# Antibody mutations at a DjlA N-terminal domain

A lysine on a target helix stood out in the binding site, where loops from both chains of an antibody Fv met around it. The target was a co-chaperone DjlA N-terminal domain-containing protein from Alteromonadales.

Target sequence: MKFEQLLNHFDMGICVEQLQKESLLDIALLFVCIDEKIETEEMDIVRDWANTLHWNSAITLQDYMDDALGKCLIAIKQDETECFIQHRLSHIVDKPMRELAVSIAHRISEANGEVCDSEKRALAMLESEI

Starting Fv: VH: QITLKESGPTLVKPTQTLTLTCSFSGFSLTEEGVSLGWIRQPPGKALEWLALISWNDKKTHTTSLKTRLTISKDTSKNQVVLTMTNMDPVDTATYYCARWSLLDKENGDDKEIWGQGTTVTVSS VL: ELVLTQPPSVSAAPGQKVTISCSGSSSDTESNLVSWYQQLPGTAPKLLIYDNKKRPSGIPDRFSGSKSGTSATLGITGLQTGDEADYYCGTLDFNGWFTVFGGGTELTVL

Folding the sequences together gives this model.
């Protein structure tokens, strides 16, 4: 509940279309850092994909990714991963875009090689929400 | 091996500006998840957070001193500089720089590293 | 503004257990990460606990941390005379930035 209120505060003033892009990117970054470590290959997948988003914000894509990384890590450290995924998905109402979120998470997870238990739970939750 | 060392004057007169430099090695401030900041401790008193700069170039300052503090970095020199204006005898303290990271590293010792500190006395 | 309240002092005999509390003045503490520091006389603070309950390499497991709501606790078992020090809690906010330190607790081992 308090974590959700913090996320709502950060989303204030952002238009629906841009918030959908930010929410997709947040989910992707969460999977990159789910074990509190970053592999270059995973980060490169997200970076390459994010460049296709047609970013339209006063905050640059790189600045957003740097800020979002911190938020993802804190969510993981506080055991709020499930709340975070549910919250970000709530901004993605279009079914094809939700399927894109699942597809990106799978691409990142496959780059890891082995899928840890926390990653499996997050993927299952993400898939259940489409 | 991460090291940090504070340098600057040990004696400052009231109203003068204090400039402290944190020289570091063994990491870059551009590493994701890394922040470097300044903490002080007046003699016999508690720790007080002052200011920080993070890998994403965000800066924050303790609210009570915000108008007196400036923090900056020089990544080519591996230095972070704190400037504090209008010094007063109550600002007499040991000043520390410290680095922390949000990411795990295999050794675990790199989460947070403090310098030895430098004592600054503000007196006429 | 967030304030972290610690008892000014605690004491216990060698071999015993002690706990040190850290209470936040606002609900923002629920979403912050808590760290604990040991400061031996004349030295810089040393990190004991981060991310509420994790220990850095080299910190013995007789030091433990926990957090519930707006309160955090440092536990020390098997007290040794070398544990005599000041202990501070500190918080990191949602962005991973320091926000405040507690006032400190003086531990005496008698």
């Amino acid at each position: 509940m308090k974590f959700e209120q913090l996320l709502n505060h950060f989303d204030m003033g952002i238009c629906v279309e841009q918030l959908q892009k930010e929410s997709l990117l947040d989910i992707a970054l969460l999977f990159v850092c789910i074990d509190e470590k970053i592999e270059t290959e995973e980060m490169d997948i997200v970076r390459d994909w994010a460049n296709t988003l047609h970013w339209n914000s006063a905050i640059t894509l790189q600045d957003y990714m740097d800020d979002a990384l911190g938020k993802c890590l804190i969510a993981i450290k506080q055991d709020e991963t499930e709340c975070f995924i549910q919250h970000r998905l709530s901004h993605i109402v279009d079914k094809p875009m939700r399927e894109l979120a699942v597809s990106i998470a799978h691409r990142i997870s496959e780059a890891n090689g082995e899928v840890c238990d926390s990653e499996k739970r997050a993927l299952a939750m993400l898939e259940s929400e489409i | 091996q991460i090291t940090l060392k504070e340098s600057g004057p040990t004696l400052v007169k009231p109203t003068q500006t204090l400039t402290l430099t944190c020289s570091f090695s063994g990491f870059s401030l551009t590493e994701e998840g890394v922040s470097l900041g300044w903490i002080r401790q007046p003699p016999g008193k508690a720790l007080e957070w002052l200011a920080l700069i993070s890998w994403n170039d965000k800066k924050t300052h303790t609210t009570s001193l915000k108008t007196r503090l400036t923090i900056s970095k020089d990544t080519s020199k591996n230095q972070v500089v704190l400037t504090m204006t209008n010094m007063d005898p109550v600002d007499t303290a040991t000043y520390y720089c410290a680095r922390w990271s949000l990411l795990d590293k295999e050794n675990g010792d790199d989460k947070e590293i403090w310098g030895q500190g430098t004592t600054v006395t503000v007196s006429s | 503004e967030l304030v972290l309240t610690q008892p000014p002092s605690v004491s216990a005999a060698p071999g015993q257990k002690v706990t040190i509390s850290c209470s936040g003045s606002s609900s923002d503490t629920e979403s912050n990460l808590v760290s604990w520091y040991q400061q031996l006389p004349g030295t810089a603070p040393k990190l004991l606990i981060y991310d509420n309950k994790k220990r850095p390499s080299g910190i013995p497991d007789r030091f433990s941390g926990s957090k519930s709501g707006t309160s955090a606790t440092l536990g020390i078992t098997g007290l040794q005379t070398g544990d005599e020090a000041d202990y501070y809690c500190g918080t990191l906010d949602f962005n991973g930035w320091f926000t405040v330190f507690g006032g400190g607790t003086e531990l005496t081992v008698l």

All structures and binding outcomes here were computed predictions, not measurements from an assay. Antibody residues are marked heavy or light and numbered sequentially along each chain. Each round mutated the baseline, the best design up to that point.

At the start, that lysine, target K77, formed a salt bridge with light D51 and lay against heavy L102 and light L33. Heavy CDR-H3 also reached the target's E36–I38 loop, while light F94 lay against its N-terminal helix.

## CDR-H2 and CDR-L3 along the target helix

In round 1, heavy W55Y + light N95S was predicted to lower affinity sharply. Heavy W55 had only grazed target D66 and G70, as had light N95 at target I74, yet the variant could not be placed reliably. Such faint contacts did not explain the loss, and neither mutation could be blamed individually.

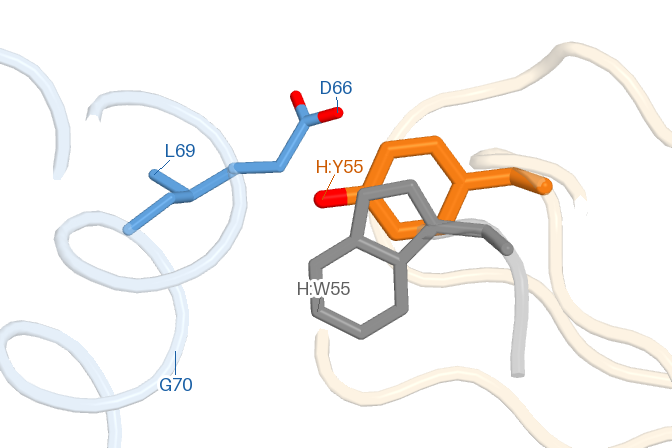
Heavy W55Y near target D66, L69 and G70, with the old side chain gray, the new one orange and target residues blue. These views use one predicted model apiece and draw its polar contacts as dashes; a bond that most other predictions lack is treated as absent in the text.

## CDR-H3 and CDR-L3

The round 2 variant, heavy L103N + light G96A, was expected to lose affinity. Heavy L103 had rested on target I38 and L73, whereas light G96 merely brushed target I74. No dependable complex emerged. A polar amide probably suited that hydrophobic patch poorly, although the alanine may have contributed.

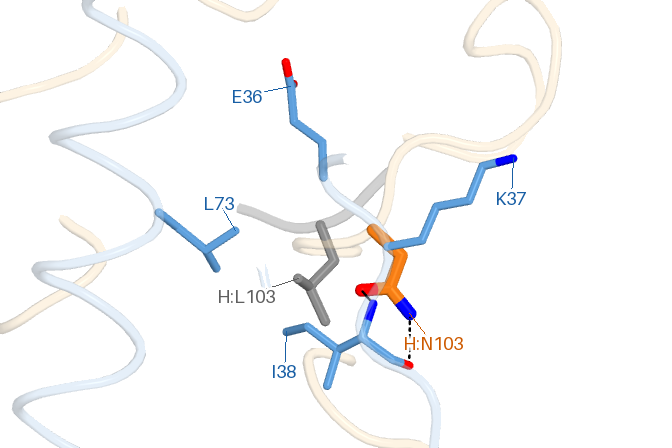
Heavy L103N beside target E36, K37, I38 and L73.

With heavy D104R in round 3, modelled engagement faded steeply. The aspartate had made a backbone-to-backbone hydrogen bond with target E36, despite their like charges, and touched target K37. Arginine might have complemented the glutamate, but it also brought positive charge toward the lysine. The variant's placement was uncertain, leaving the cause unresolved.

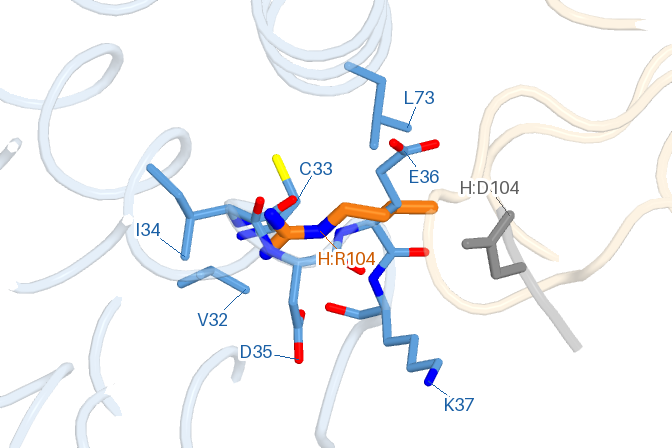
Heavy D104R laid onto the earlier pose, near target D35, E36, K37 and L73.

After light L92F in round 4, the predicted interface was more stable, and the variant became the baseline. Neither side chain contacted the target consistently. Elsewhere, heavy W55 settled against target G70, and light F94 exchanged target I74 for L7. The larger ring may have acted indirectly, by adjusting neighbouring loops.

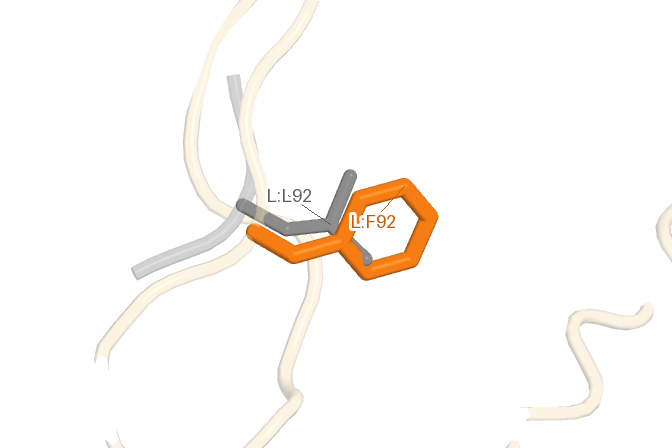
Light L92F, with no target residue close enough to draw.

## Heavy-chain contacts around target E36–I38

For heavy E32I in round 5, computed affinity held roughly steady, and the mutation was not kept. Isoleucine preserved the glutamate's packing against target I38 and L69 but gave up its salt bridge to target R47. Light S31 gained a hydrogen bond to the target F3 backbone, while heavy W55 and L102 lost packing with target G70 and K77, respectively. The salt bridge appeared dispensable.

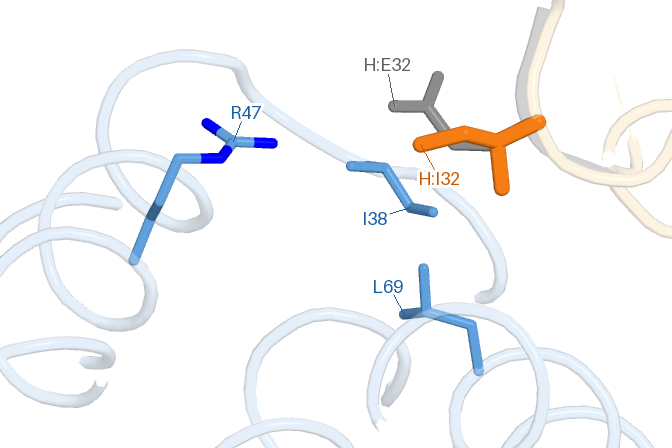
Heavy E32I with target I38, R47 and L69.

Heavy L103R, in round 6, amounted to a large downgrade in predicted binding. Leucine had fitted against target E36, I38 and L73, and the arginine variant had no well-defined binding mode. Together with round 2, this suggested that the position needed a nonpolar side chain, even with acidic target residues nearby.

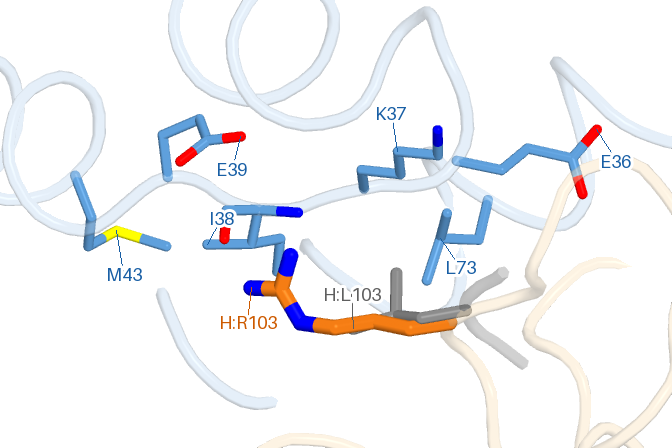
Heavy L103R laid onto the earlier pose, among target E36, I38, E39, M43 and L73.

In round 7, heavy D104R+K105E boosted predicted affinity and was carried forward. Heavy R104 retained the backbone hydrogen bond to target E36 and the packing against E36 and K37, while replacing a like-charge approach with a salt bridge to E36. Heavy position 105 had no lasting target contact before or after, and light S31 gained a hydrogen bond to the target F3 backbone.

The adjacent glutamate may have offset the arginine's charge within the loop. However, light L92F had also been added since round 3, so the reversal could not be assigned to heavy K105E alone.

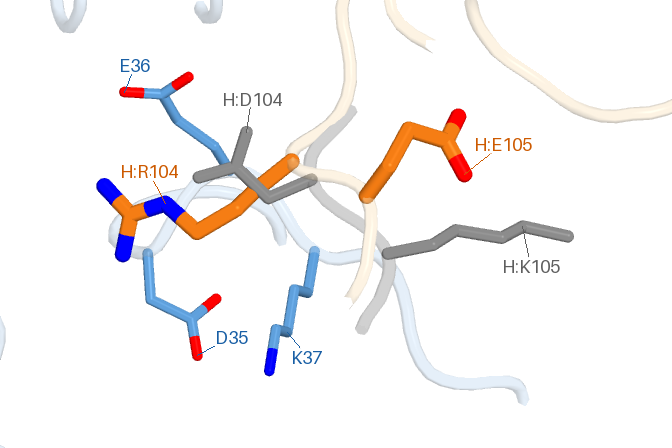
Heavy D104R+K105E beside target D35, E36 and K37.

## CDR-L3 at the target's N-terminal helix

The light F94V variant of round 8 was expected to lose affinity. Phenylalanine had spanned target F3, L6, L7 and K71, whereas valine reached target L6 and F10. The salt bridge from light E30 to target K2 disappeared, as did the hydrogen bond from light S31 to target F3. A small branched side chain apparently could not bridge the helices as the ring had.

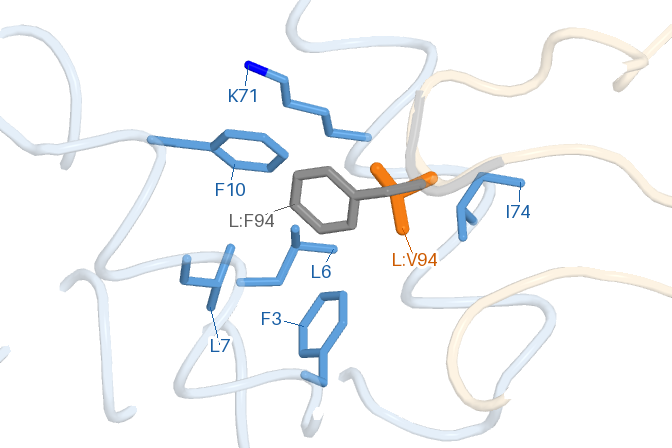
Light F94V among target F3, L6, L7, F10, K71 and I74.

## Heavy-chain residues behind the contact surface

With heavy G33L in round 9, predicted engagement fell away markedly. Glycine had made no persistent target contact, and the variant yielded no trustworthy pose. Added bulk or reduced backbone freedom may have disturbed CDR-H1 in this sequence context.

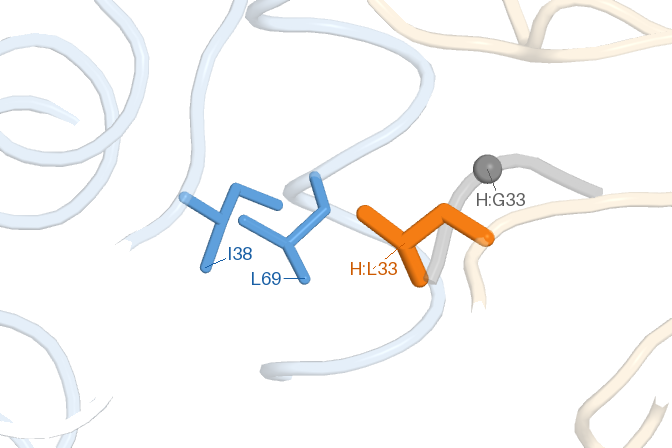
Heavy G33L laid onto the earlier pose, near target I38 and L69.

After heavy W100I in round 10, the modelled interface was far less stable. Neither residue held a contact with the target, but light E30 lost its hydrogen bond to the target M1 backbone and its salt bridge to K2. The tryptophan plausibly supported the loops or the pairing of the two chains.

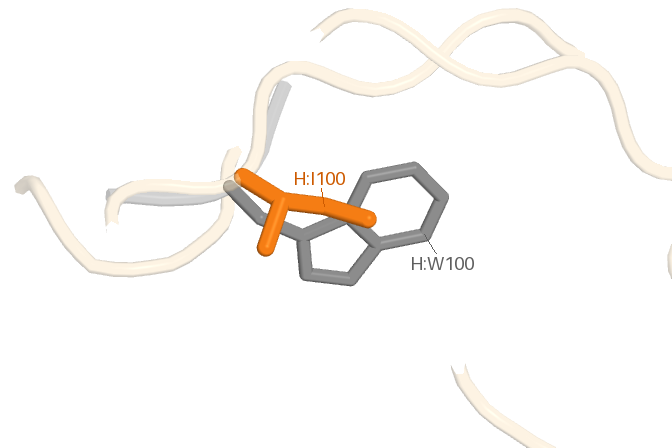
Heavy W100I, with the old binder laid onto the new pose and no target residue close enough to draw.

## CDR-L2 at target K77

For light D51Q in round 11, computed affinity declined greatly. The aspartate had lain against target K77 and formed a salt bridge with it, while sitting near the like-charged target E36. With neutral glutamine, no reliable arrangement was found. Attraction to the lysine probably outweighed any repulsion from the glutamate.

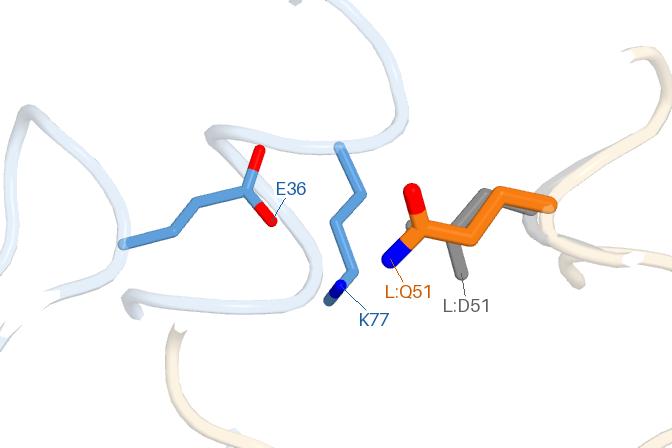
Light D51Q laid onto the earlier pose, beside target E36 and K77.

## CDR-H1 and CDR-H2

Heavy E31T+S54W, in round 12, was a severe downgrade to predicted binding. Neither original residue had engaged the target steadily, and the variant's position was unresolved, so the contacts offered no explanation. Crowding by tryptophan was possible but could not be separated from the loss of the glutamate.

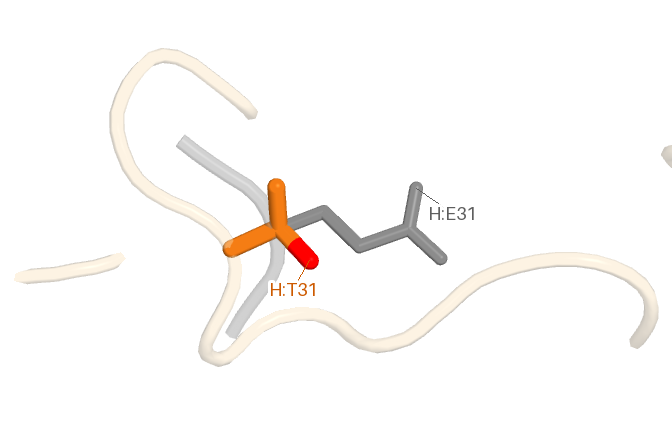
Heavy E31T laid onto the earlier pose, with no target residue close enough to draw.

In round 13, heavy E32I+G33L raised predicted affinity and became the baseline. Heavy E32 had touched target I38 and L69. Now heavy I32 covered I38, while heavy L33 reached target L69 and L73, which glycine had not. Heavy W55 gained packing against target L69, and heavy L102 lost it against L73.

Heavy G33L alone had fared badly on the same baseline, and heavy E32I had been neutral on an earlier one. The benefit therefore seemed cooperative, perhaps because isoleucine let the leucine settle onto the hydrophobic patch.

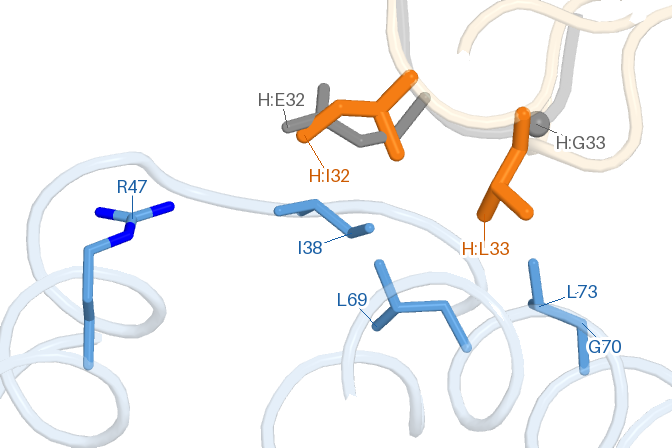
Heavy E32I+G33L with target I38, R47, L69, G70 and L73.

## CDR-H3 and the light-chain loops

The round 14 variant, heavy L102K + light F94V, was expected to lose substantial affinity. Heavy L102 had met target K77 through packing and a backbone hydrogen bond, and light F94 had covered target F3, L6, L7 and K71. No convincing complex remained. The valine had already been unfavorable alone, and repulsion between the new lysine and target K77 may have compounded the loss.

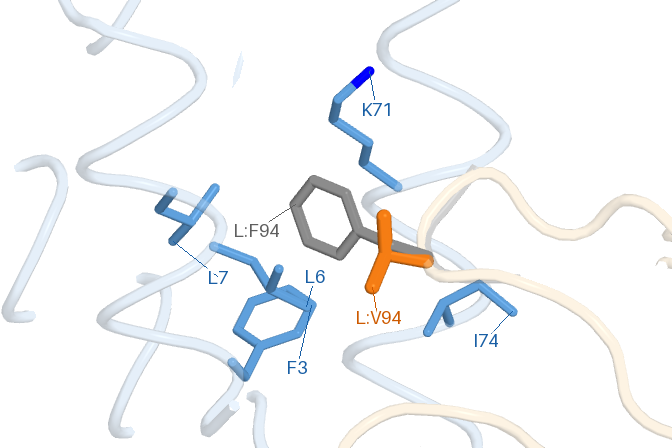
Light F94V laid onto the earlier pose, among target F3, L6, L7, K71 and I74.

With heavy R104E + light N32D in round 15, modelled engagement remained about level, and the baseline was retained. Both positions kept their backbone hydrogen bonds, heavy 104 to target E36 and light 32 to target Q78. Heavy R104, which no longer showed its salt bridge in this baseline, had lain against the like-charged target K37. Glutamate lost that contact and instead faced a like charge at target E36, against which it still packed. Light S27 also lost packing with target M1. The preserved backbone bonds may explain why the charge changes were tolerated.

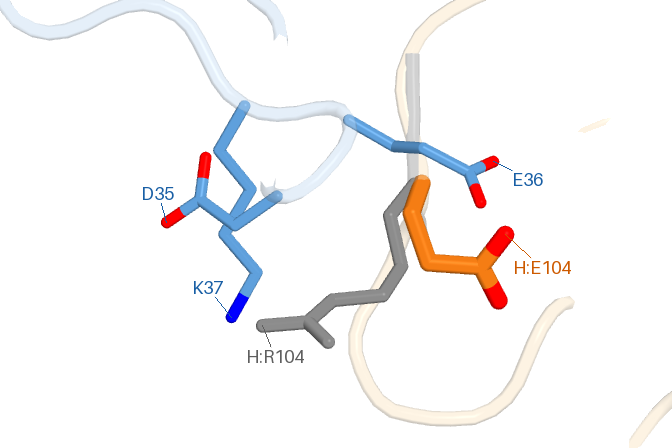
Heavy R104E beside target D35, E36 and K37.

## The whole interface

The best design came from round 13 and carried heavy E32I+G33L+D104R+K105E with light L92F. Its predicted binding was far better than the start's, and its interface was modelled with confidence.

Final Fv: VH: QITLKESGPTLVKPTQTLTLTCSFSGFSLTEILVSLGWIRQPPGKALEWLALISWNDKKTHTTSLKTRLTISKDTSKNQVVLTMTNMDPVDTATYYCARWSLLREENGDDKEIWGQGTTVTVSS VL: ELVLTQPPSVSAAPGQKVTISCSGSSSDTESNLVSWYQQLPGTAPKLLIYDNKKRPSGIPDRFSGSKSGTSATLGITGLQTGDEADYYCGTFDFNGWFTVFGGGTELTVL

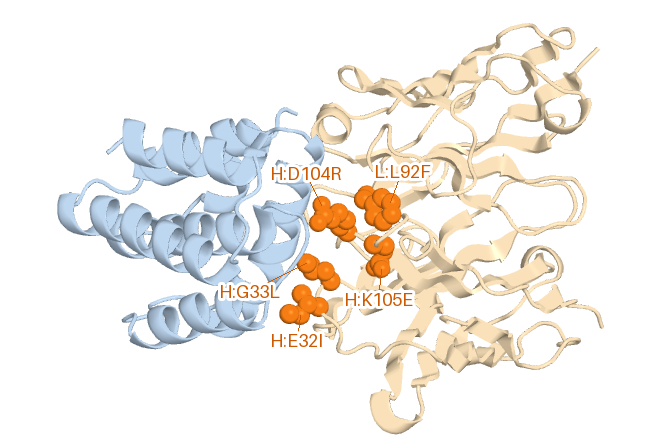
The final complex, with the target pale blue, the binder pale orange and side chains that differ from the start as orange spheres.

The predictions favored nonpolar cover over target I38, L69 and L73, supplied by heavy L103 and by heavy I32 and L33 as a pair. They also favored an aromatic ring at light 94 against the target's N-terminal helix and an acid at light 51 facing target K77. At heavy 104, the backbone bond to target E36 appeared more important than a particular charge, since arginine and glutamate were both accommodated beside heavy E105. Away from direct contact, aromatic residues were preferred at heavy 100 and light 92.

The predictions disfavored polar or charged residues at heavy 103, valine at light 94, neutralizing light D51, and heavy G33L or D104R without their accompanying mutations. Less certainly, because the evidence came from paired mutations, they also favored keeping heavy S54, W55 and L102.